Refining a minibinder against ribonuclease HII

The target is ribonuclease HII from Chlamydia trachomatis serovar L2b.

Target sequence: MKSTVEQAMLFEEKSIFENQAIEQGYSQVAGVDEAGRGPLAGPVVAGACILPRGKVFLGIDDSKKLTPKQRRYLYELLLEDPEVDCGVGVISVERIDEINILEATKEAMVQAIASLRSTPDFLLVDGLFLPHKIPSLKIIKGDARSVSIAAASIIAKEYRDELMRKLHVEYPEYGFDKHKGYGTAAHLQALKHFGPCVYHRKSFSPVKESIQEGVCQ

Starting binder: MKTKEEQVEEIVELNADLFPRMSKVVGEFILEVVRNPELSDKEKLEEIEKIIDEFLRLYKKSYMRTLREVLQ

Backbone model:
């Protein structure tokens, strides 16, 4: 386990983009990230997060390095802190099928930004260019490089995982509580056996292929 | 399009900004040691040296990691 000194230095190292924006005259810097671009089912979710200046959040790190327990702990910490401003955007399966996953992701991000209590004046966006009236910087692998994006990624992931657990209660036959809608072998077998449900992304393969097999032989 | 020299210049500039910010954070840990009534002055100096050594090691590690991404 990393020492408290190392965790604090890591947080400061990953605050470079936030600090640069502040030095350029911005005061409300939001990190933005999404969860759920790849799954065959469920919504795409975006998180947005404004962290208070001068406060260190120990343990915020690359989302790939966090265990589910660590990620859940940090999610609750971020939501419960009154100085942290969190926003969430959720775009439905129907909308994803209507406009495609890339455009739905951008809509989720815009929705997340709009749901913040404060209006950000600069955006740090993970991995894509977001056309928006607020100035922004695209950061490749942003959840590993920006504490604000890392916080946003935690918010998006945990919020979406909770939604998928609720979908599992409604449709337990697909296993959404475990694979979160991703195309695992178990999910594909369930899709073949039961067919798609209302939460399956009908424009995605193999969901689209499953519908076509059921219609014609 | 960025040359290797331009990328290294950016790394140098980013670390020049980062060093005083990290030093301020390290200073707060040093002050916590000084304020600890359970430590003797000798123990305080020993802990402070460990903190400074850890800082320097981590700063070097981070700096070299980013340079290796450009220069191999």
């Amino acid at each position: 386990m990393k020492s408290t000194v190392e965790q604090a230095m890591l947080f400061e190292e990953k605050s470079i983009f936030e600090n640069q924006a502040i030095e350029q005259g911005y005061s409300q810097v939001a990190g933005v990230d999404e969860a759920g671009r790849g799954p065959l089912a469920g919504p795409v979710v975006a998180g947005a997060c404004i962290l208070p200046r001068g406060k260190v959040f120990l343990g915020i790190d690359d989302s790939k390095k966090l265990t589910p327990k660590q990620r859940r702990y940090l999610y609750e910490l971020l939501l419960e802190d009154p100085e942290v401003d969190c926003g969430v955007g959720v775009i439905s399966v129907e909308r994803i099928d209507e406009i495609n996953i890339l455009e739905a992701t951008k809509e989720a991000m815009v929705q997340a930004i709009a749901s913040l209590r404060s209006t950000p004046d600069f955006l740090l966006v993970d991995g894509l260019f977001l056309p928006h009236k607020i100035p922004s910087l695209k950061i490749i692998k942003g959840d590993a490089r920006s504490v604000s994006i890392a916080a946003a990624s935690i918010i998006a992931k945990e919020y979406r995982d909770e939604l998928m657990r609720k979908l599992h209660v409604e449709y337990p036959e697909y296993g959404f509580d475990k694979h979160k809608g991703y195309g695992t072998a178990a999910h594909l077998q369930a899709l073949k056996h039961f067919g798609p449900c209302v939460y399956h992304r009908k424009s995605f393969s193999p969901v689209k292929e499953s519908i076509q097999e059921g219609v014609c032989q | 399009m960025k040359t290797k020299e331009e990328q290294v210049e950016e790394i140098v500039e980013l670390n020049a900004d980062l060093f005083p910010r990290m030093s301020k954070v390290v200073g707060e840990f040093i002050l916590e040691v000084v304020r600890n009534p359970e430590l003797s002055d000798k123990e305080k100096l020993e802990e402070i040296e460990k903190i400074i050594d850890e800082f320097l090691r981590l700063y070097k590690k981070s700096y070299m990691r980013t340079l290796r991404e450009v220069l191999q």

Nothing here is measured: every structure and every effect on binding is a computed prediction.

Q: The first round is M22Q, in helix 1 of a starting binder that has no reliable placement on the target. Which direction does predicted binding move?

A: Sharply upward. Gln22 rests against target Met9 and hydrogen-bonds to its backbone, a directional contact that probably helps fix the binder in place. This design becomes the parent, on which further replacements are made.

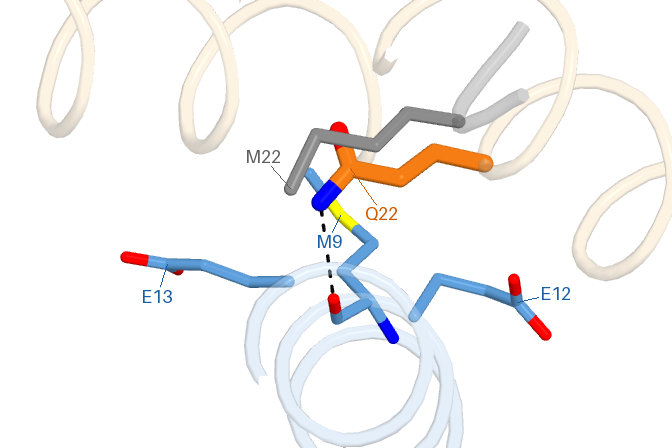
M22Q near target Met9, Glu12 and Glu13, with the old side chain gray, the new one orange and target residues blue. Throughout, dashed lines are the polar contacts of just the one model drawn; the text counts only contacts that most of the models share.

Q: Ser62, in binder helix 2, grazes target Glu13. If the S62W variant were made, would it be expected to lose grip?

A: Yes, its predicted grip loosens greatly, and the parent stays. No dependable pose remains, perhaps because this parent cannot accommodate so large a ring there.

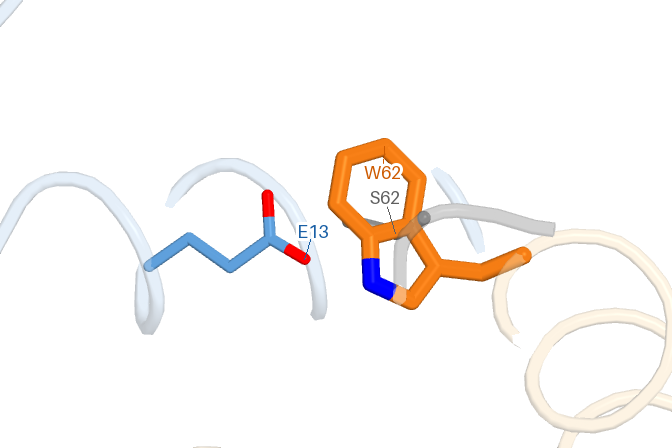
S62W beside target Glu13.

Q: Binder Gln22 holds target Met9, Val25 in helix 1 lies against target Ala8, Glu12 and Val56, and Ser62 brushes target Glu13. Is Q22M/V25P/S62R likely to harm binding?

A: No, it is predicted to be about neutral, and the parent is kept. Met22 packs more broadly but lacks the backbone bond, Pro25 keeps target Ala8 and Val56, and Arg62 forms a salt bridge with target Glu13. Gains and losses may cancel.

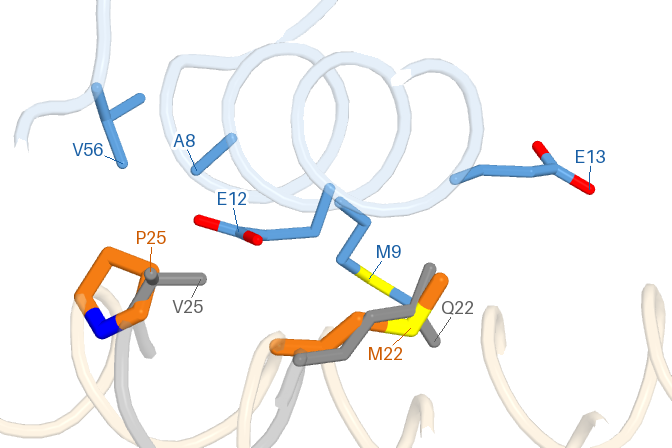
Q22M/V25P with target Ala8, Met9, Glu12, Glu13 and Val56.

Q: V25K alone replaces the valine nestled against target Ala8, Glu12 and Val56. Which way does modelled binding move?

A: Downward, so valine stays. Lys25 still meets target Glu12 and Val56, but loses Ala8 and makes no salt bridge. A long, charged side chain seems ill suited to this partly nonpolar spot.

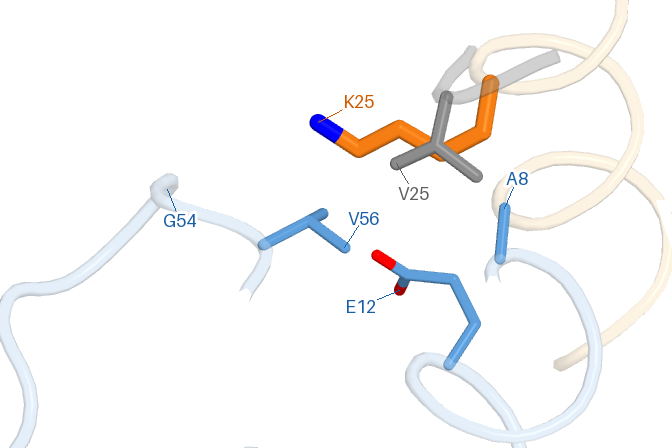
V25K with target Ala8, Glu12, Gly54 and Val56.

Q: Ile51, in binder helix 2, just reaches target Val5. Would an I51W variant be expected to lose its hold?

A: Yes, its computed hold is far weaker, and the replacement is dropped. The binder has no trustworthy placement, so contacts cannot explain the result, though tryptophan may simply be too bulky.

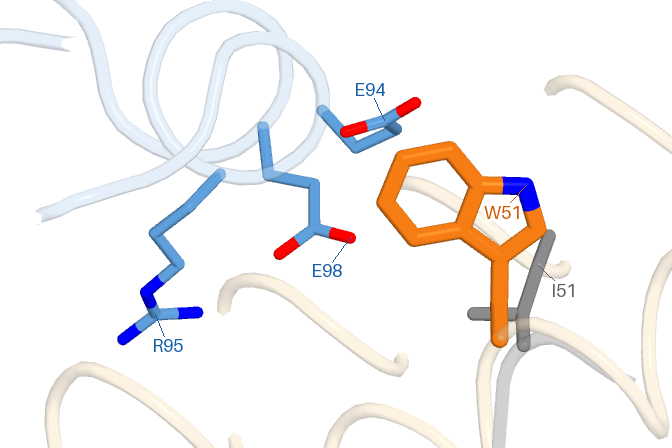
I51W, with the parent overlaid on the variant's pose, near target Glu94, Arg95 and Glu98.

Q: V25Y puts a ring where valine meets target Ala8, Glu12 and Val56. Is it likely to hurt binding?

A: Yes, the predicted harm is large, and the parent stands. Tyr25 hydrogen-bonds to the backbone of target Gly54 but leaves Ala8, while binder Glu54 ends up near the like-charged target Glu6. As with lysine, size is the likely trouble.

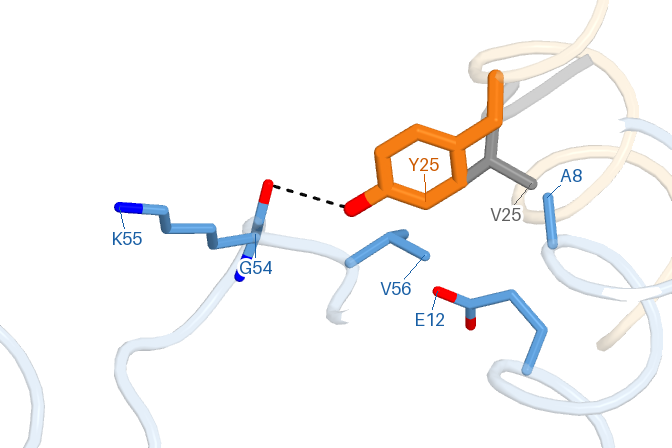
V25Y with target Ala8, Glu12, Gly54, Lys55 and Val56.

Q: Q22M/S62K/T66S changes the glutamine on target Met9, the serine by target Glu13 and a helix 2 threonine with no lasting target contact. Where does predicted binding go?

A: Probably downward, so none is kept. Lys62 forms a salt bridge with target Glu13, Met22 spreads over target Met9, Glu12 and Glu13, and Ser66 stays off the target. The new contacts may not repay the lost backbone bond.

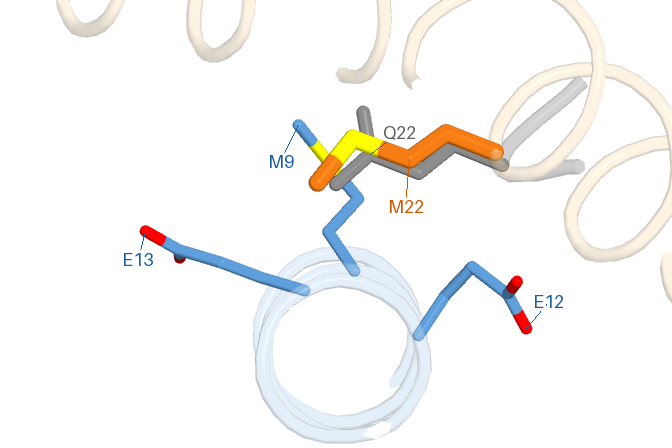
Q22M with target Met9, Glu12 and Glu13.

Q: Tyr63, Arg65 and Thr66, in binder helix 2, make no consistent contact with the target. If Y63F/R65N/T66S were made, would it be expected to lose grip?

A: No, its modelled grip stays about the same, and the parent is unchanged. The new residues do not engage the target either. Binder Val25 slips off target Ala8, suggesting that this contact alone does not explain the lysine and tyrosine results.

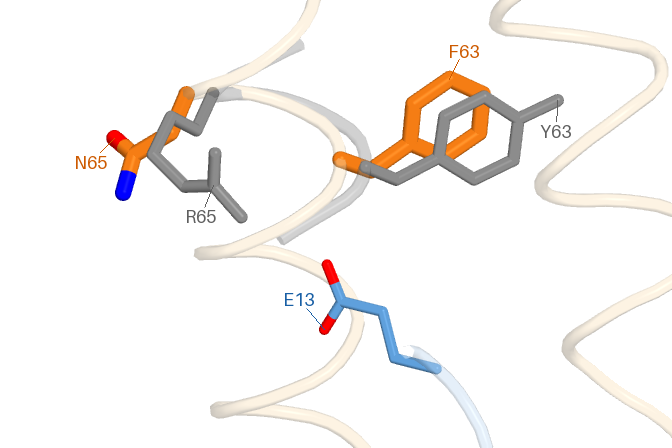
Y63F/R65N with target Glu13.

Q: I51V trims the isoleucine that skims target Val5. Is it likely to be harmful to binding?

A: Yes, it is predicted to be harmful, so isoleucine remains. Val51 still skims that residue, but binder Glu54 comes off it, and binder Val25 leaves target Val56. With both larger and smaller replacements faring worse, isoleucine may help seat the helices.

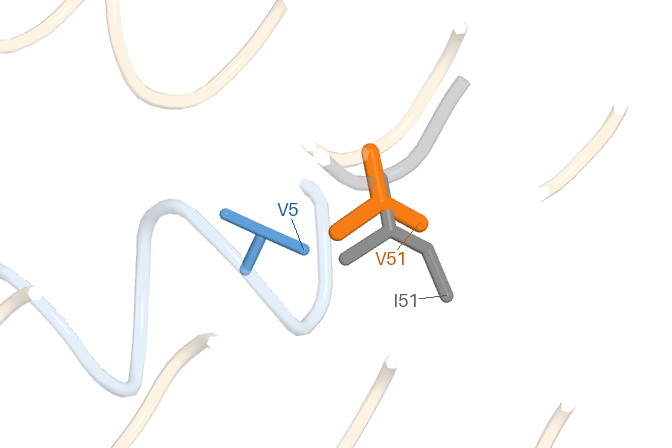
I51V beside target Val5.

Q: Phe29, in binder helix 1, covers target Thr4, Val5 and Ala8, while Tyr59 and Ser62 in helix 2 lightly touch target Met9 and Glu13, respectively. Which direction does computed binding move with F29N/Y59F/S62K?

A: Steeply downward, and the parent carries on. No reliable pose emerges. Putting polar asparagine on a largely nonpolar patch is a plausible cause, but this round cannot separate the replacements.

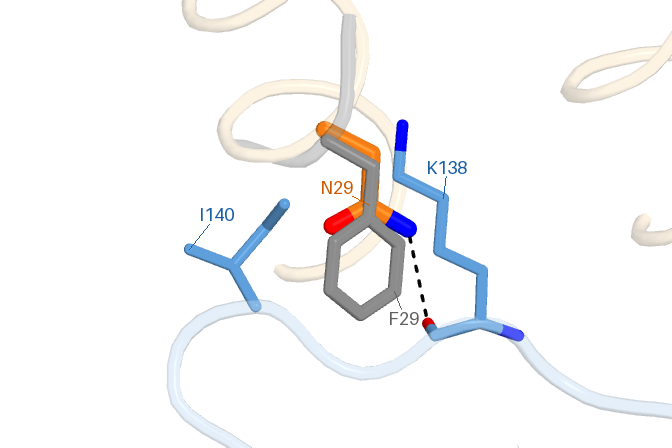
F29N, with the parent overlaid on the variant's pose, near target Lys138 and Ile140.

Q: Q22M/V25T/S62K alters the glutamine bonded to target Met9, the valine on target Ala8, Glu12 and Val56, and the serine near target Glu13. Would this variant be expected to hold more loosely?

A: No, its predicted hold is about the same, and the parent is retained. Met22 lies on target Ala8, Met9 and Glu12, while Thr25 only grazes valine's partners. Lys62 pairs with target Glu13, and binder Arg21 switches its salt bridge from target Glu23 to Glu12. These contacts may offset the missing bond to target Met9.

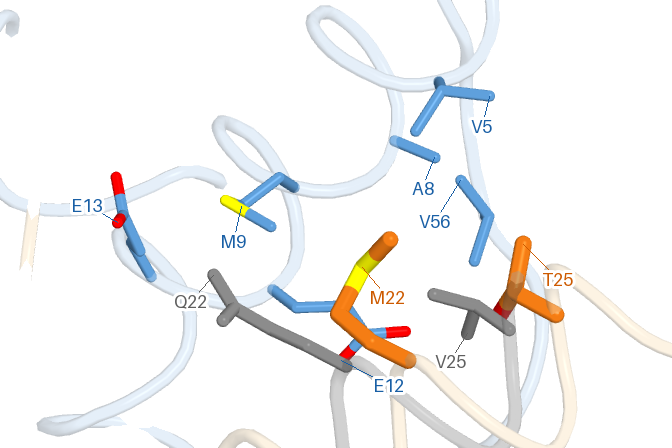
Q22M/V25T with target Val5, Ala8, Met9, Glu12, Glu13 and Val56.

Q: Binder Phe29 sits on target Thr4, Val5 and Ala8, whereas Asn15 in helix 1 and Lys50 in helix 2 have no steady partner on the target. Is N15R/F29L/K50S likely to harm binding?

A: No, it is predicted to help, and this becomes the parent. Leu29 keeps target Thr4 and Val5, while Arg15 and Ser50 remain unengaged. Binder Ile51 and Leu58 settle onto target Val5, and binder Val26 onto target Met9, although contacts with target Glu23 and Val56 lapse. The smaller leucine may allow closer seating, but no replacement can be credited alone.

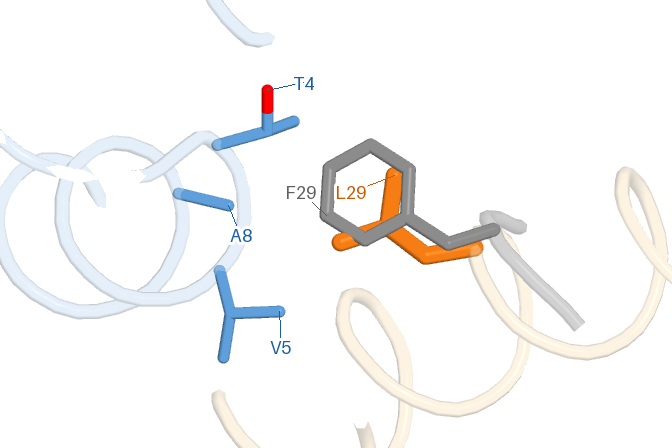
F29L with target Thr4, Val5 and Ala8.

Q: In this parent, Ser62 hydrogen-bonds to target Glu13, while Asp41 and Tyr63, also in helix 2, lack stable target contacts. Which way does predicted binding move with D41K/S62W/Y63F?

A: Upward, giving a new parent. Trp62 lies across target Glu6, Met9, Leu10 and Glu13, binder Arg15 gains a salt bridge to that Glu13, and Lys41 and Phe63 stay off the interface. Since S62W alone fares so poorly in the earlier parent, the ring's fit apparently depends on the surrounding replacements.

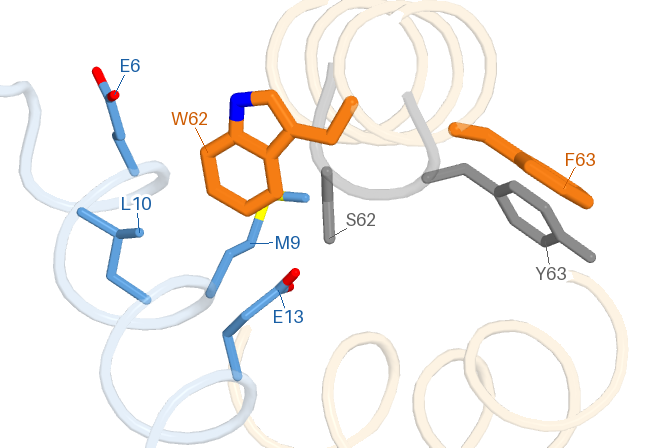
S62W/Y63F with target Glu6, Met9, Leu10 and Glu13.

Q: Binder Gln22 now touches target Met9 and Glu12 and hydrogen-bonds to both the Met9 backbone and Glu13. If Q22Y were made, would it be expected to lose grip?

A: Yes, its modelled grip loosens, so glutamine stays. Tyr22 preserves the packing and the bond to target Glu13 but not the backbone bond, which is probably the costly loss.

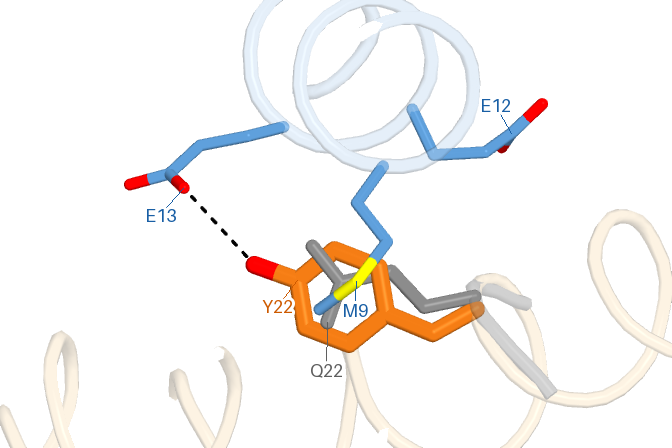
Q22Y with target Met9, Glu12 and Glu13.

Q: Q22M by itself replaces that same glutamine, amid target Met9, Glu12 and Glu13. Is it likely to hurt binding?

A: Yes, predicted binding weakens, and the parent stays. Met22 rests on target Met9 and Glu13 without hydrogen bonds, again suggesting that packing alone cannot stand in for glutamine's amide.

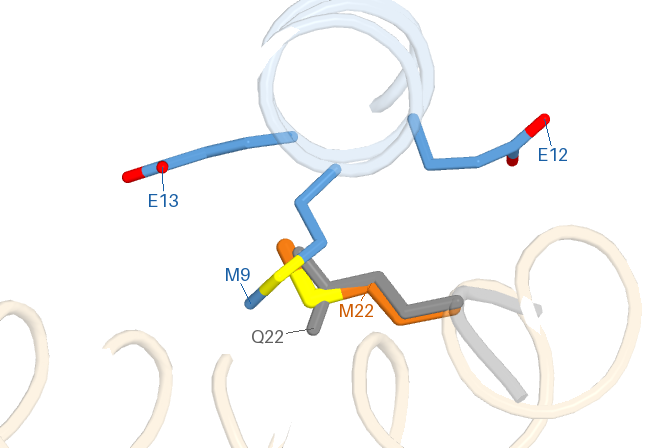
Q22M beside target Met9, Glu12 and Glu13.

The best design overall carries N15R/M22Q/F29L/D41K/K50S/S62W/Y63F. It is predicted to bind far better than the start, with moderate confidence in its interface.

Final binder: MKTKEEQVEEIVELRADLFPRQSKVVGELILEVVRNPELSKKEKLEEIESIIDEFLRLYKKWFMRTLREVLQ

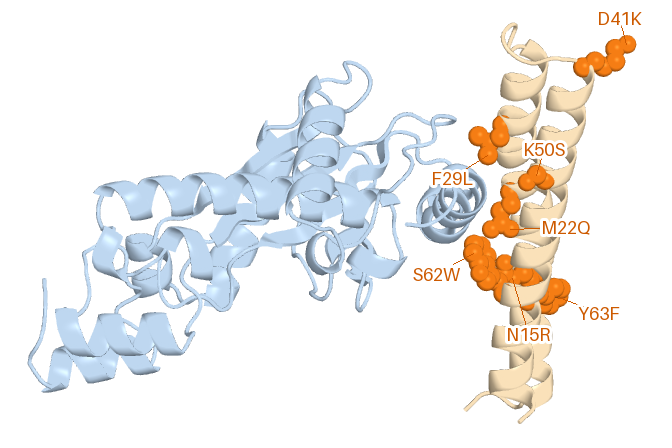
The whole final complex, with the target pale blue, the binder pale orange and side chains that differ from the start as orange spheres.

The predictions favor a binder that covers the target's helical Val5, Ala8, Met9 and Ile16 with nonpolar side chains and offers polar partners to the nearby glutamates. On binder helix 1, that means glutamine at 22 for the target's Met9 backbone, a compact residue such as valine at 25, and probably a hydrophobic one at 29. Binder Leu14 and Leu18 cover target Ile16, while Arg15 and Arg21 pair with target Glu13 and Glu23.

On binder helix 2, the favored arrangement has Ile51 against target Val5, Glu54 hydrogen-bonded to target Ser3, and Phe55, Leu58 and Trp62 around target Met9. The predictions argue against trading Gln22 for packing alone, placing long or bulky residues at 25, resizing Ile51, or assuming that tryptophan at 62 will suit every parent.